The target is a rhodanese-like domain-containing protein from Chitinophaga.

Target sequence: MRQQITTARLFGLEEISPEDVLRRLGEPGVRVIDNNPCASFKRHHIPGARHLDPGDYGAVDLECGQDDVLVFYCSDSLCGAAPYAAKRARNMGFTHVFVMTQGLTAWLKKGYPVKKV

Starting minibinder: NRRKENLRELLSMFEEYYDEMRENGISDDEITDIFYRMALSIEPSGDPKFAKKPRKKIIKIIKKRQ

The two are predicted to dock like this:
Amino acid sequence: MRQQITTARLFGLEEISPEDVLRRLGEPGVRVIDNNPCASFKRHHIPGARHLDPGDYGAVDLECGQDDVLVFYCSDSLCGAAPYAAKRARNMGFTHVFVMTQGLTAWLKKGYPVKKV
Amino acid sequence: NRRKENLRELLSMFEEYYDEMRENGISDDEITDIFYRMALSIEPSGDPKFAKKPRKKIIKIIKKRQ
């Protein structure tokens, strides 16, 4: 299988699979950030995820240290919100930044748990 | 305003990564599409008409580099 270059990789961002995110839910120092529209977040999101506007959040909104692990996600591999938000976090000085490129669509297809508001 | 700040950041990312993308074989059209999709994804209103300006600016900058 030939691997295509993703948006996250084009911006020098590391990626994380839905399976690895599921395994790490609840770990101290791991923060999951939902960059989907607010209505989508209210309908379903990864358990424990925080909703942040990709263009309007600041470092204080992440509520974690710069050495903590950050995971950004949005809807699927075509969505640019999570790579954009993740790049902003890197520019703010966060050093362990990941994009779950496959997005919430893959998470749902795998039958993984979600929460709602 | 949010759209102006989004545009500034998008253009900064474009300037930072354009040469590397070209070195990796990514065409100008593909690069334009990547940033257009990103502009769409971060638009607060969800209305694609507000992603046209970032796309036009990137096309214009690419033409000047030629």

Every structure and change in binding described here is a prediction, not a measurement.

What does N6K/R37Y/S41A do to the starting design? Predicted binding is greatly reduced, and the binder can no longer be placed reliably. Its Ser41, on helix 2, hydrogen-bonds to the backbone of target Gly80, whereas its Asn6 and Arg37 only graze the target. Losing the serine hydroxyl may hurt, though the three mutations cannot be separated.

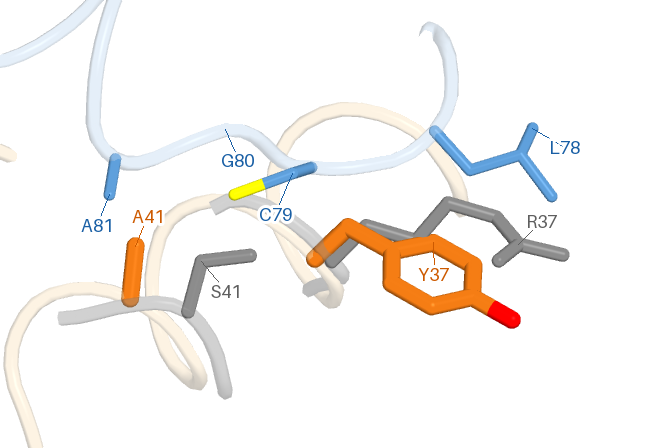
S41A and R37Y overlaid on the earlier pose near target Leu78, Gly80 and Ala81, with old side chains gray, new ones orange and target residues blue. Only one of the repeated predictions is pictured each time, with dashes for its possible hydrogen bonds; some don't hold up in repeat predictions, and the text doesn't count them.

How does E23K/I42V fare? The modelled interaction gets weaker. Binder position 23 makes no lasting contact either way, and Val42 rests on target Pro54 and Tyr84, as Ile42 does. Hydrogen bonds even appear elsewhere, so the contacts do not explain the decline.

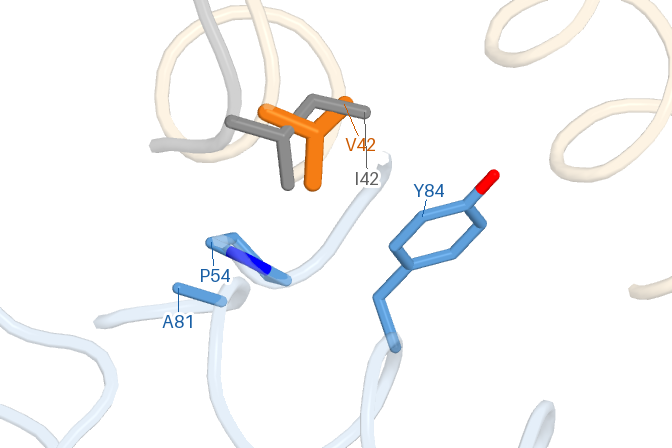
I42V beside target Pro54, Ala81 and Tyr84.

What about R2H/E9I/R37E? It is expected to reduce affinity. On helix 1, the binder trades Arg2's salt bridge with target Asp53 for a histidine hydrogen bond to target Asp56. Its Ile9 keeps target Tyr84 but loses Arg88, and its Glu37 has no stable partner. Removing positive charge beside the aspartates may contribute.

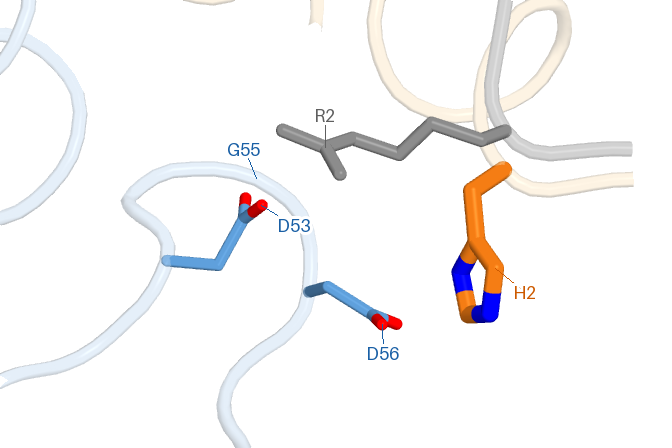
R2H beside target Asp53, Gly55 and Asp56.

What happens with E5K/R37W? This design is far inferior by the score. Binder position 5 stays out of the interface, but where Arg37 skims target Leu78, tryptophan lies against target Gly80, Ala81 and Tyr84, and the binder sits differently. The large ring may compete for surface that helix 2 already uses.

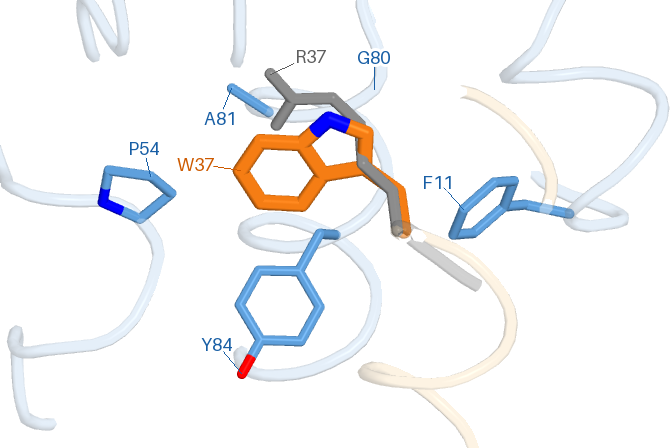
R37W near target Gly80, Ala81 and Tyr84, with the old binder overlaid on the new pose.

How do the smaller side chains of E9S/M13V compare? The modelled interaction gets much weaker. The binder's Met13 spans target Phe11, Tyr84 and Lys87, while valine reaches only Phe11. Its Ser9 gives up most of the glutamate's contact with target Tyr84 and Arg88, and other contacts with target Leu10 and Phe11 disappear. Reach seems to matter along this helix.

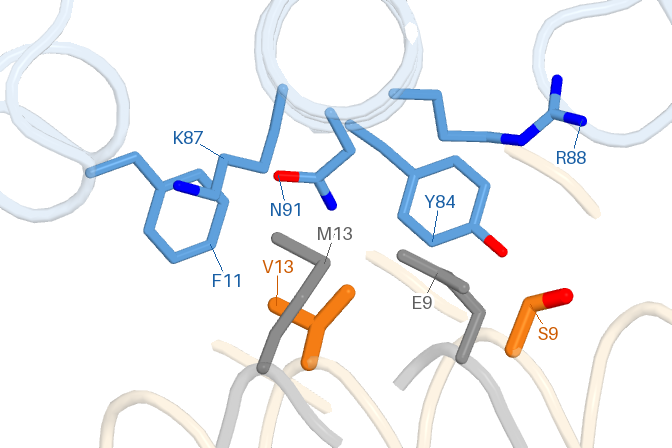
M13V and E9S facing target Phe11, Tyr84, Lys87 and Arg88.

What comes of I34V/R37Q/I42K? By the model, it is far less likely to bind, and no dependable pose emerges. In the starting binder, Ile34 meets target Leu10, and Ile42 meets target Pro54 and Tyr84. Putting a charged lysine against that largely nonpolar pair is one plausible cause.

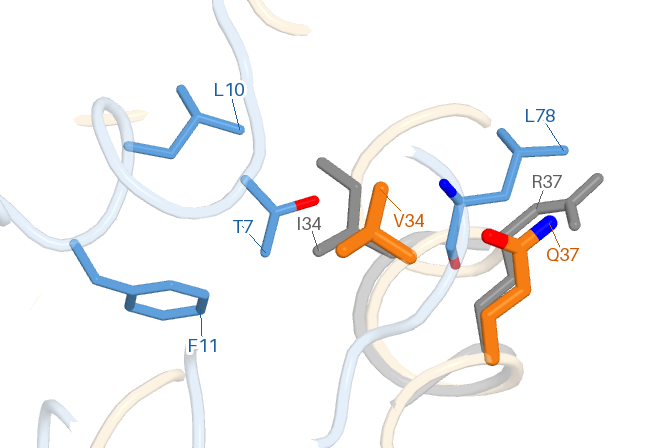
I34V and R37Q overlaid on the earlier pose near target Leu10, Phe11 and Leu78.

And E9A/E16K/I26E? Predicted binding is sharply reduced, with the binder's placement uncertain. Its Glu16 normally forms a salt bridge with target Lys87, which lysine could repel. The design also shortens binder residue 9 and puts a charge where the loop's Ile26 covers target Leu10, so any of these mutations could be responsible.

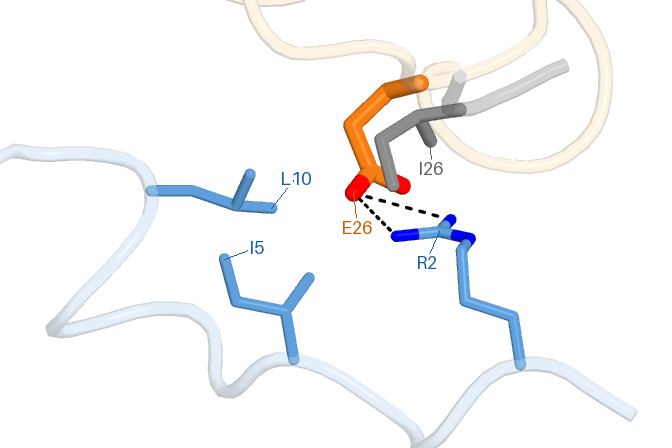
I26E near target Arg2, Ile5 and Leu10.

Where does L10A/R37P/S41Y land? It is far inferior by the score and has no convincing pose. Alanine trims the binder's Leu10, which leans on target Tyr84. Proline may also distort helix 2, and tyrosine may be too bulky for the serine's place against target Gly80 and Ala81.

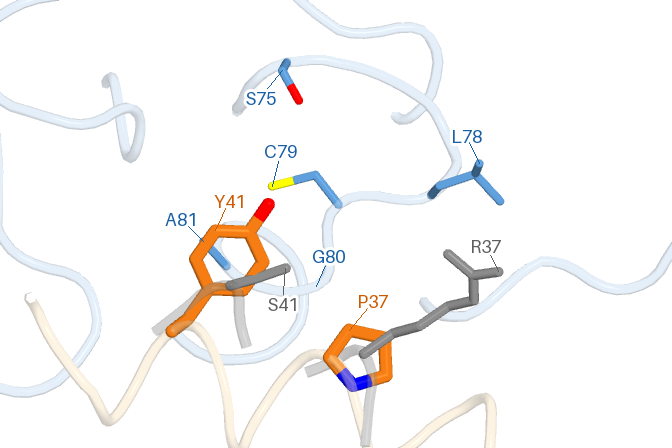
S41Y and R37P overlaid on the earlier pose near target Leu78, Gly80 and Ala81.

What is the effect of R2H/M13Q? It is expected to reduce affinity greatly, and the pose becomes unreliable. The earlier design containing R2H suffers less, which casts suspicion on a polar glutamine against target Phe11 and Tyr84. The accompanying mutations differ, however, so this remains an inference.

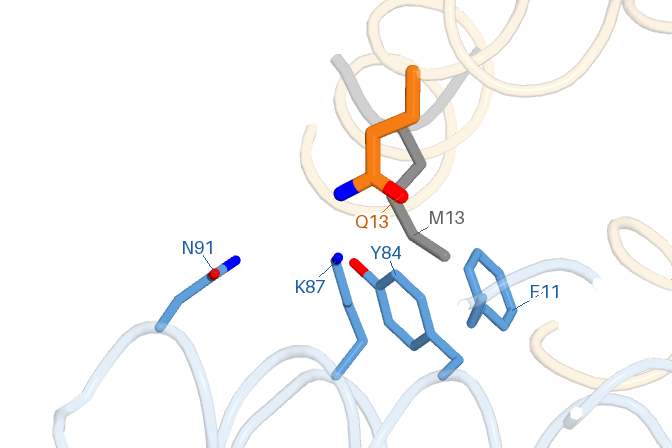
M13Q beside target Phe11, Tyr84 and Lys87.

How does Y17S/N24Y compare? Predicted binding is improved, making this the best design so far, and both mutations carry forward. The binder's Ser17 still touches target Phe11, but gives up the tyrosine's hydrogen bonds to the Phe11 backbone and target Lys87. Binder Ile34 also leaves target Leu10. Meanwhile, the new Tyr24 settles against target Ile5, where asparagine has no lasting contact. Covering this extra hydrophobic surface may outweigh the losses, although neither mutation is tested alone.

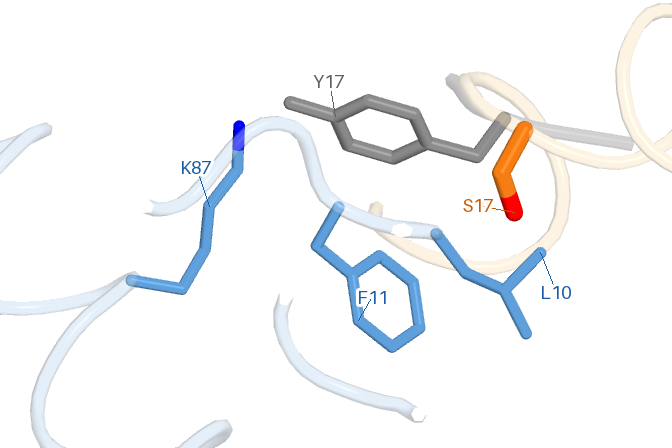
Y17S beside target Leu10, Phe11 and Lys87.

What does R2K/M13I/I42G do on this background? The modelled interaction gets much weaker. The binder's Lys2 keeps the salt bridge that arginine now makes with target Asp56, and its Ile13 keeps methionine's partners. Its Gly42, however, only brushes target Pro54 and Tyr84, and its Ser41 loses the hydrogen bond to target Gly80. Removing the isoleucine side chain may loosen this stretch of helix 2.

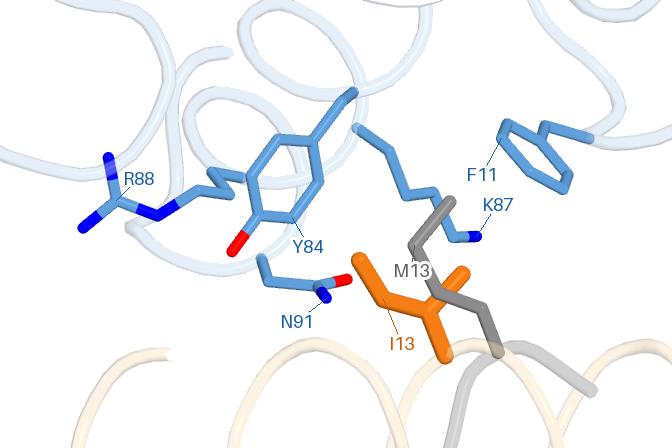
M13I beside target Phe11, Tyr84 and Lys87.

What about M13G/S41T/I42L? The model finds it much less likely to bind and cannot settle on a pose. Two mutations are conservative, but glycine removes the binder side chain spanning target Phe11, Tyr84 and Lys87 and tends to destabilize helices, making it the leading suspect.

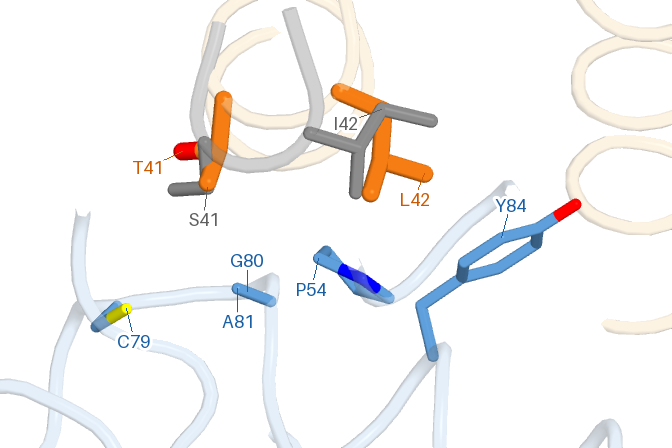
S41T and I42L near target Pro54, Gly80, Ala81 and Tyr84.

How does M13R/E16F/E30H fare? Predicted binding is greatly reduced, again without a trustworthy pose. In the best design so far, Glu16 and Glu30 form salt bridges with target Lys87 and Arg2, respectively. Both acids are replaced, and the binder's new Arg13 would sit near target Lys87, so poorer charge matching is a reasonable explanation.

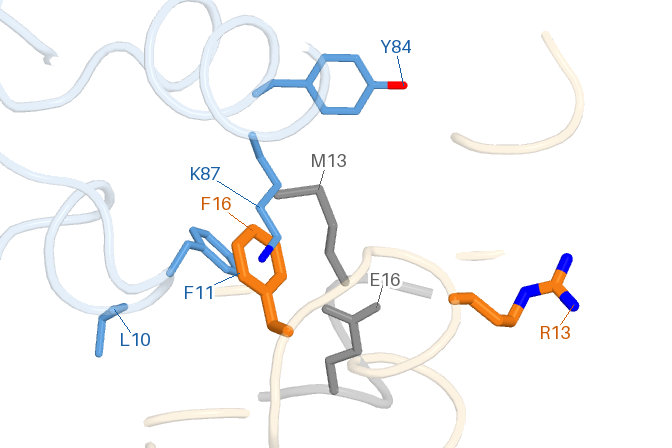
M13R and E16F overlaid on the earlier pose near target Phe11, Tyr84 and Lys87.

What follows from F35K/M38G? A large reduction in affinity is expected. The binder's Phe35 and Met38 both press against target Phe11, with the methionine also reaching Gly80 and Tyr84. Lysine finds no stable partner, and glycine only grazes Gly80. Helix 1 gains contacts, but apparently not enough to replace this hydrophobic packing.

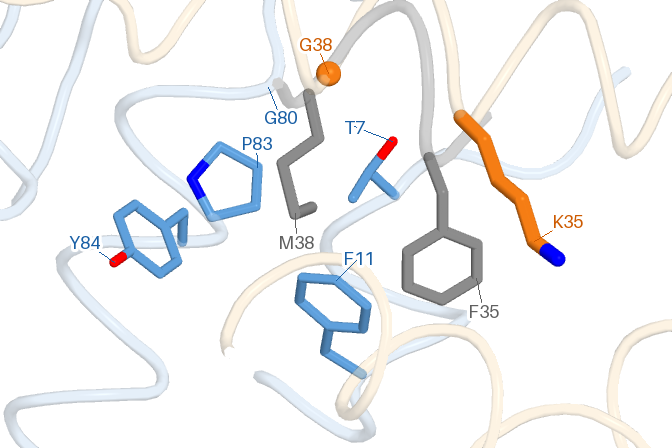
M38G and F35K near target Phe11, Gly80 and Tyr84.

And L10F/Y24D? It is inferior by the score to the best design so far. The binder's Phe10 touches target Tyr84 as leucine does, although its Glu9 stops packing there. Its Asp24 loses the tyrosine's contact with target Ile5, which supports the value of that contact without isolating it.

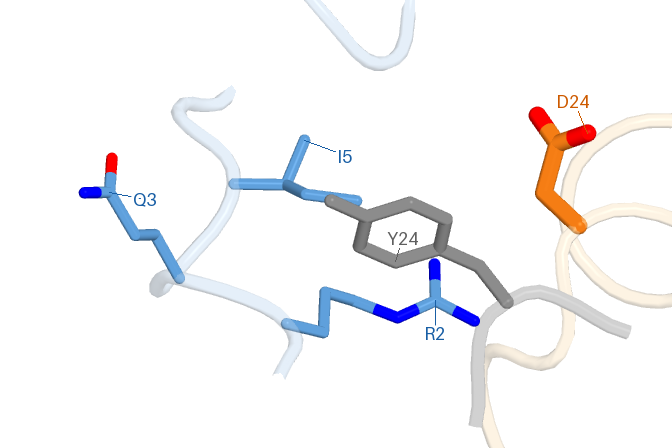
Y24D near target Arg2, Gln3 and Ile5.

What happens with N6V/E9M/E20R? The modelled interaction gets stronger, and all three mutations are kept. The binder's Val6 packs against target Tyr84, replacing an asparagine hydrogen bond to that residue. Its Met9 gives up glutamate's hydrogen bond to target Asn91 but extends across Tyr84, Lys87 and Arg88, whose ring and long carbon chains plausibly suit a flexible nonpolar partner. At binder position 20, previously without a lasting contact, arginine hydrogen-bonds to the backbone of target Leu10. Any or all of these changes could contribute.

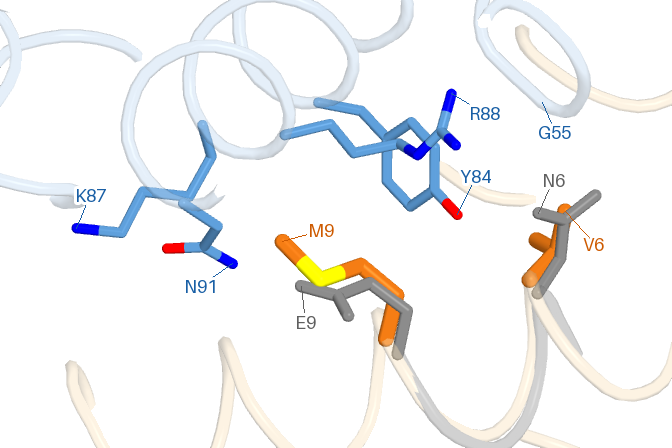
E9M and N6V near target Gly55, Tyr84, Lys87 and Arg88.

The best design overall is N6V/E9M/Y17S/E20R/N24Y, with a confidently modelled interface and predicted binding greatly improved over the start.

Final sequence: NRRKEVLRMLLSMFEESYDRMREYGISDDEITDIFYRMALSIEPSGDPKFAKKPRKKIIKIIKKRQ

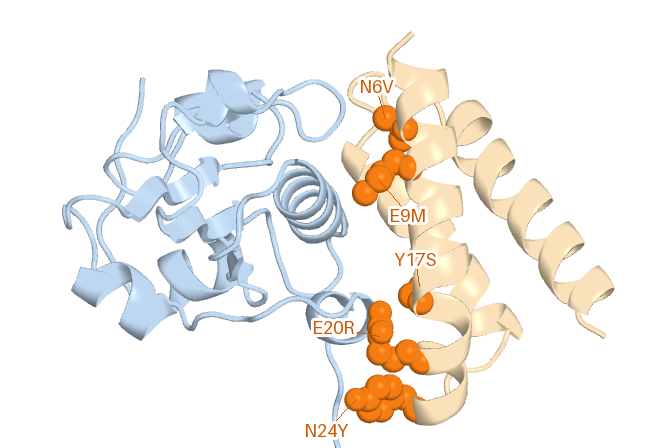
The final complex, with the target pale blue, the binder pale orange and side chains that differ from the start as orange spheres.

The predictions favor a binder that covers target Phe11 and Tyr84 with nonpolar side chains from two helices. The binder's Met13 and Met38 span both rings, its Val6, Met9, Leu10 and Ile42 gather around Tyr84, and its Met21, Ile34 and Phe35 meet Phe11, where a small serine suffices at position 17. Binder Ile26 and Tyr24 extend the coverage to target Leu10 and Ile5.

Around this core, the favored binder has matched polar groups: Arg2 near target Asp53 and Asp56, Glu16 opposite target Lys87, and Arg20 and Ser41 hydrogen-bonding to the target backbone at Leu10 and Gly80.

Because the mutations come in groups, lessons about single positions are tentative. Still, the predictions argue against shrinking or charging the binder's core side chains at 13, 35, 38 and 42, removing its salt bridges, replacing Ser41, or putting a bulky ring or proline at position 37.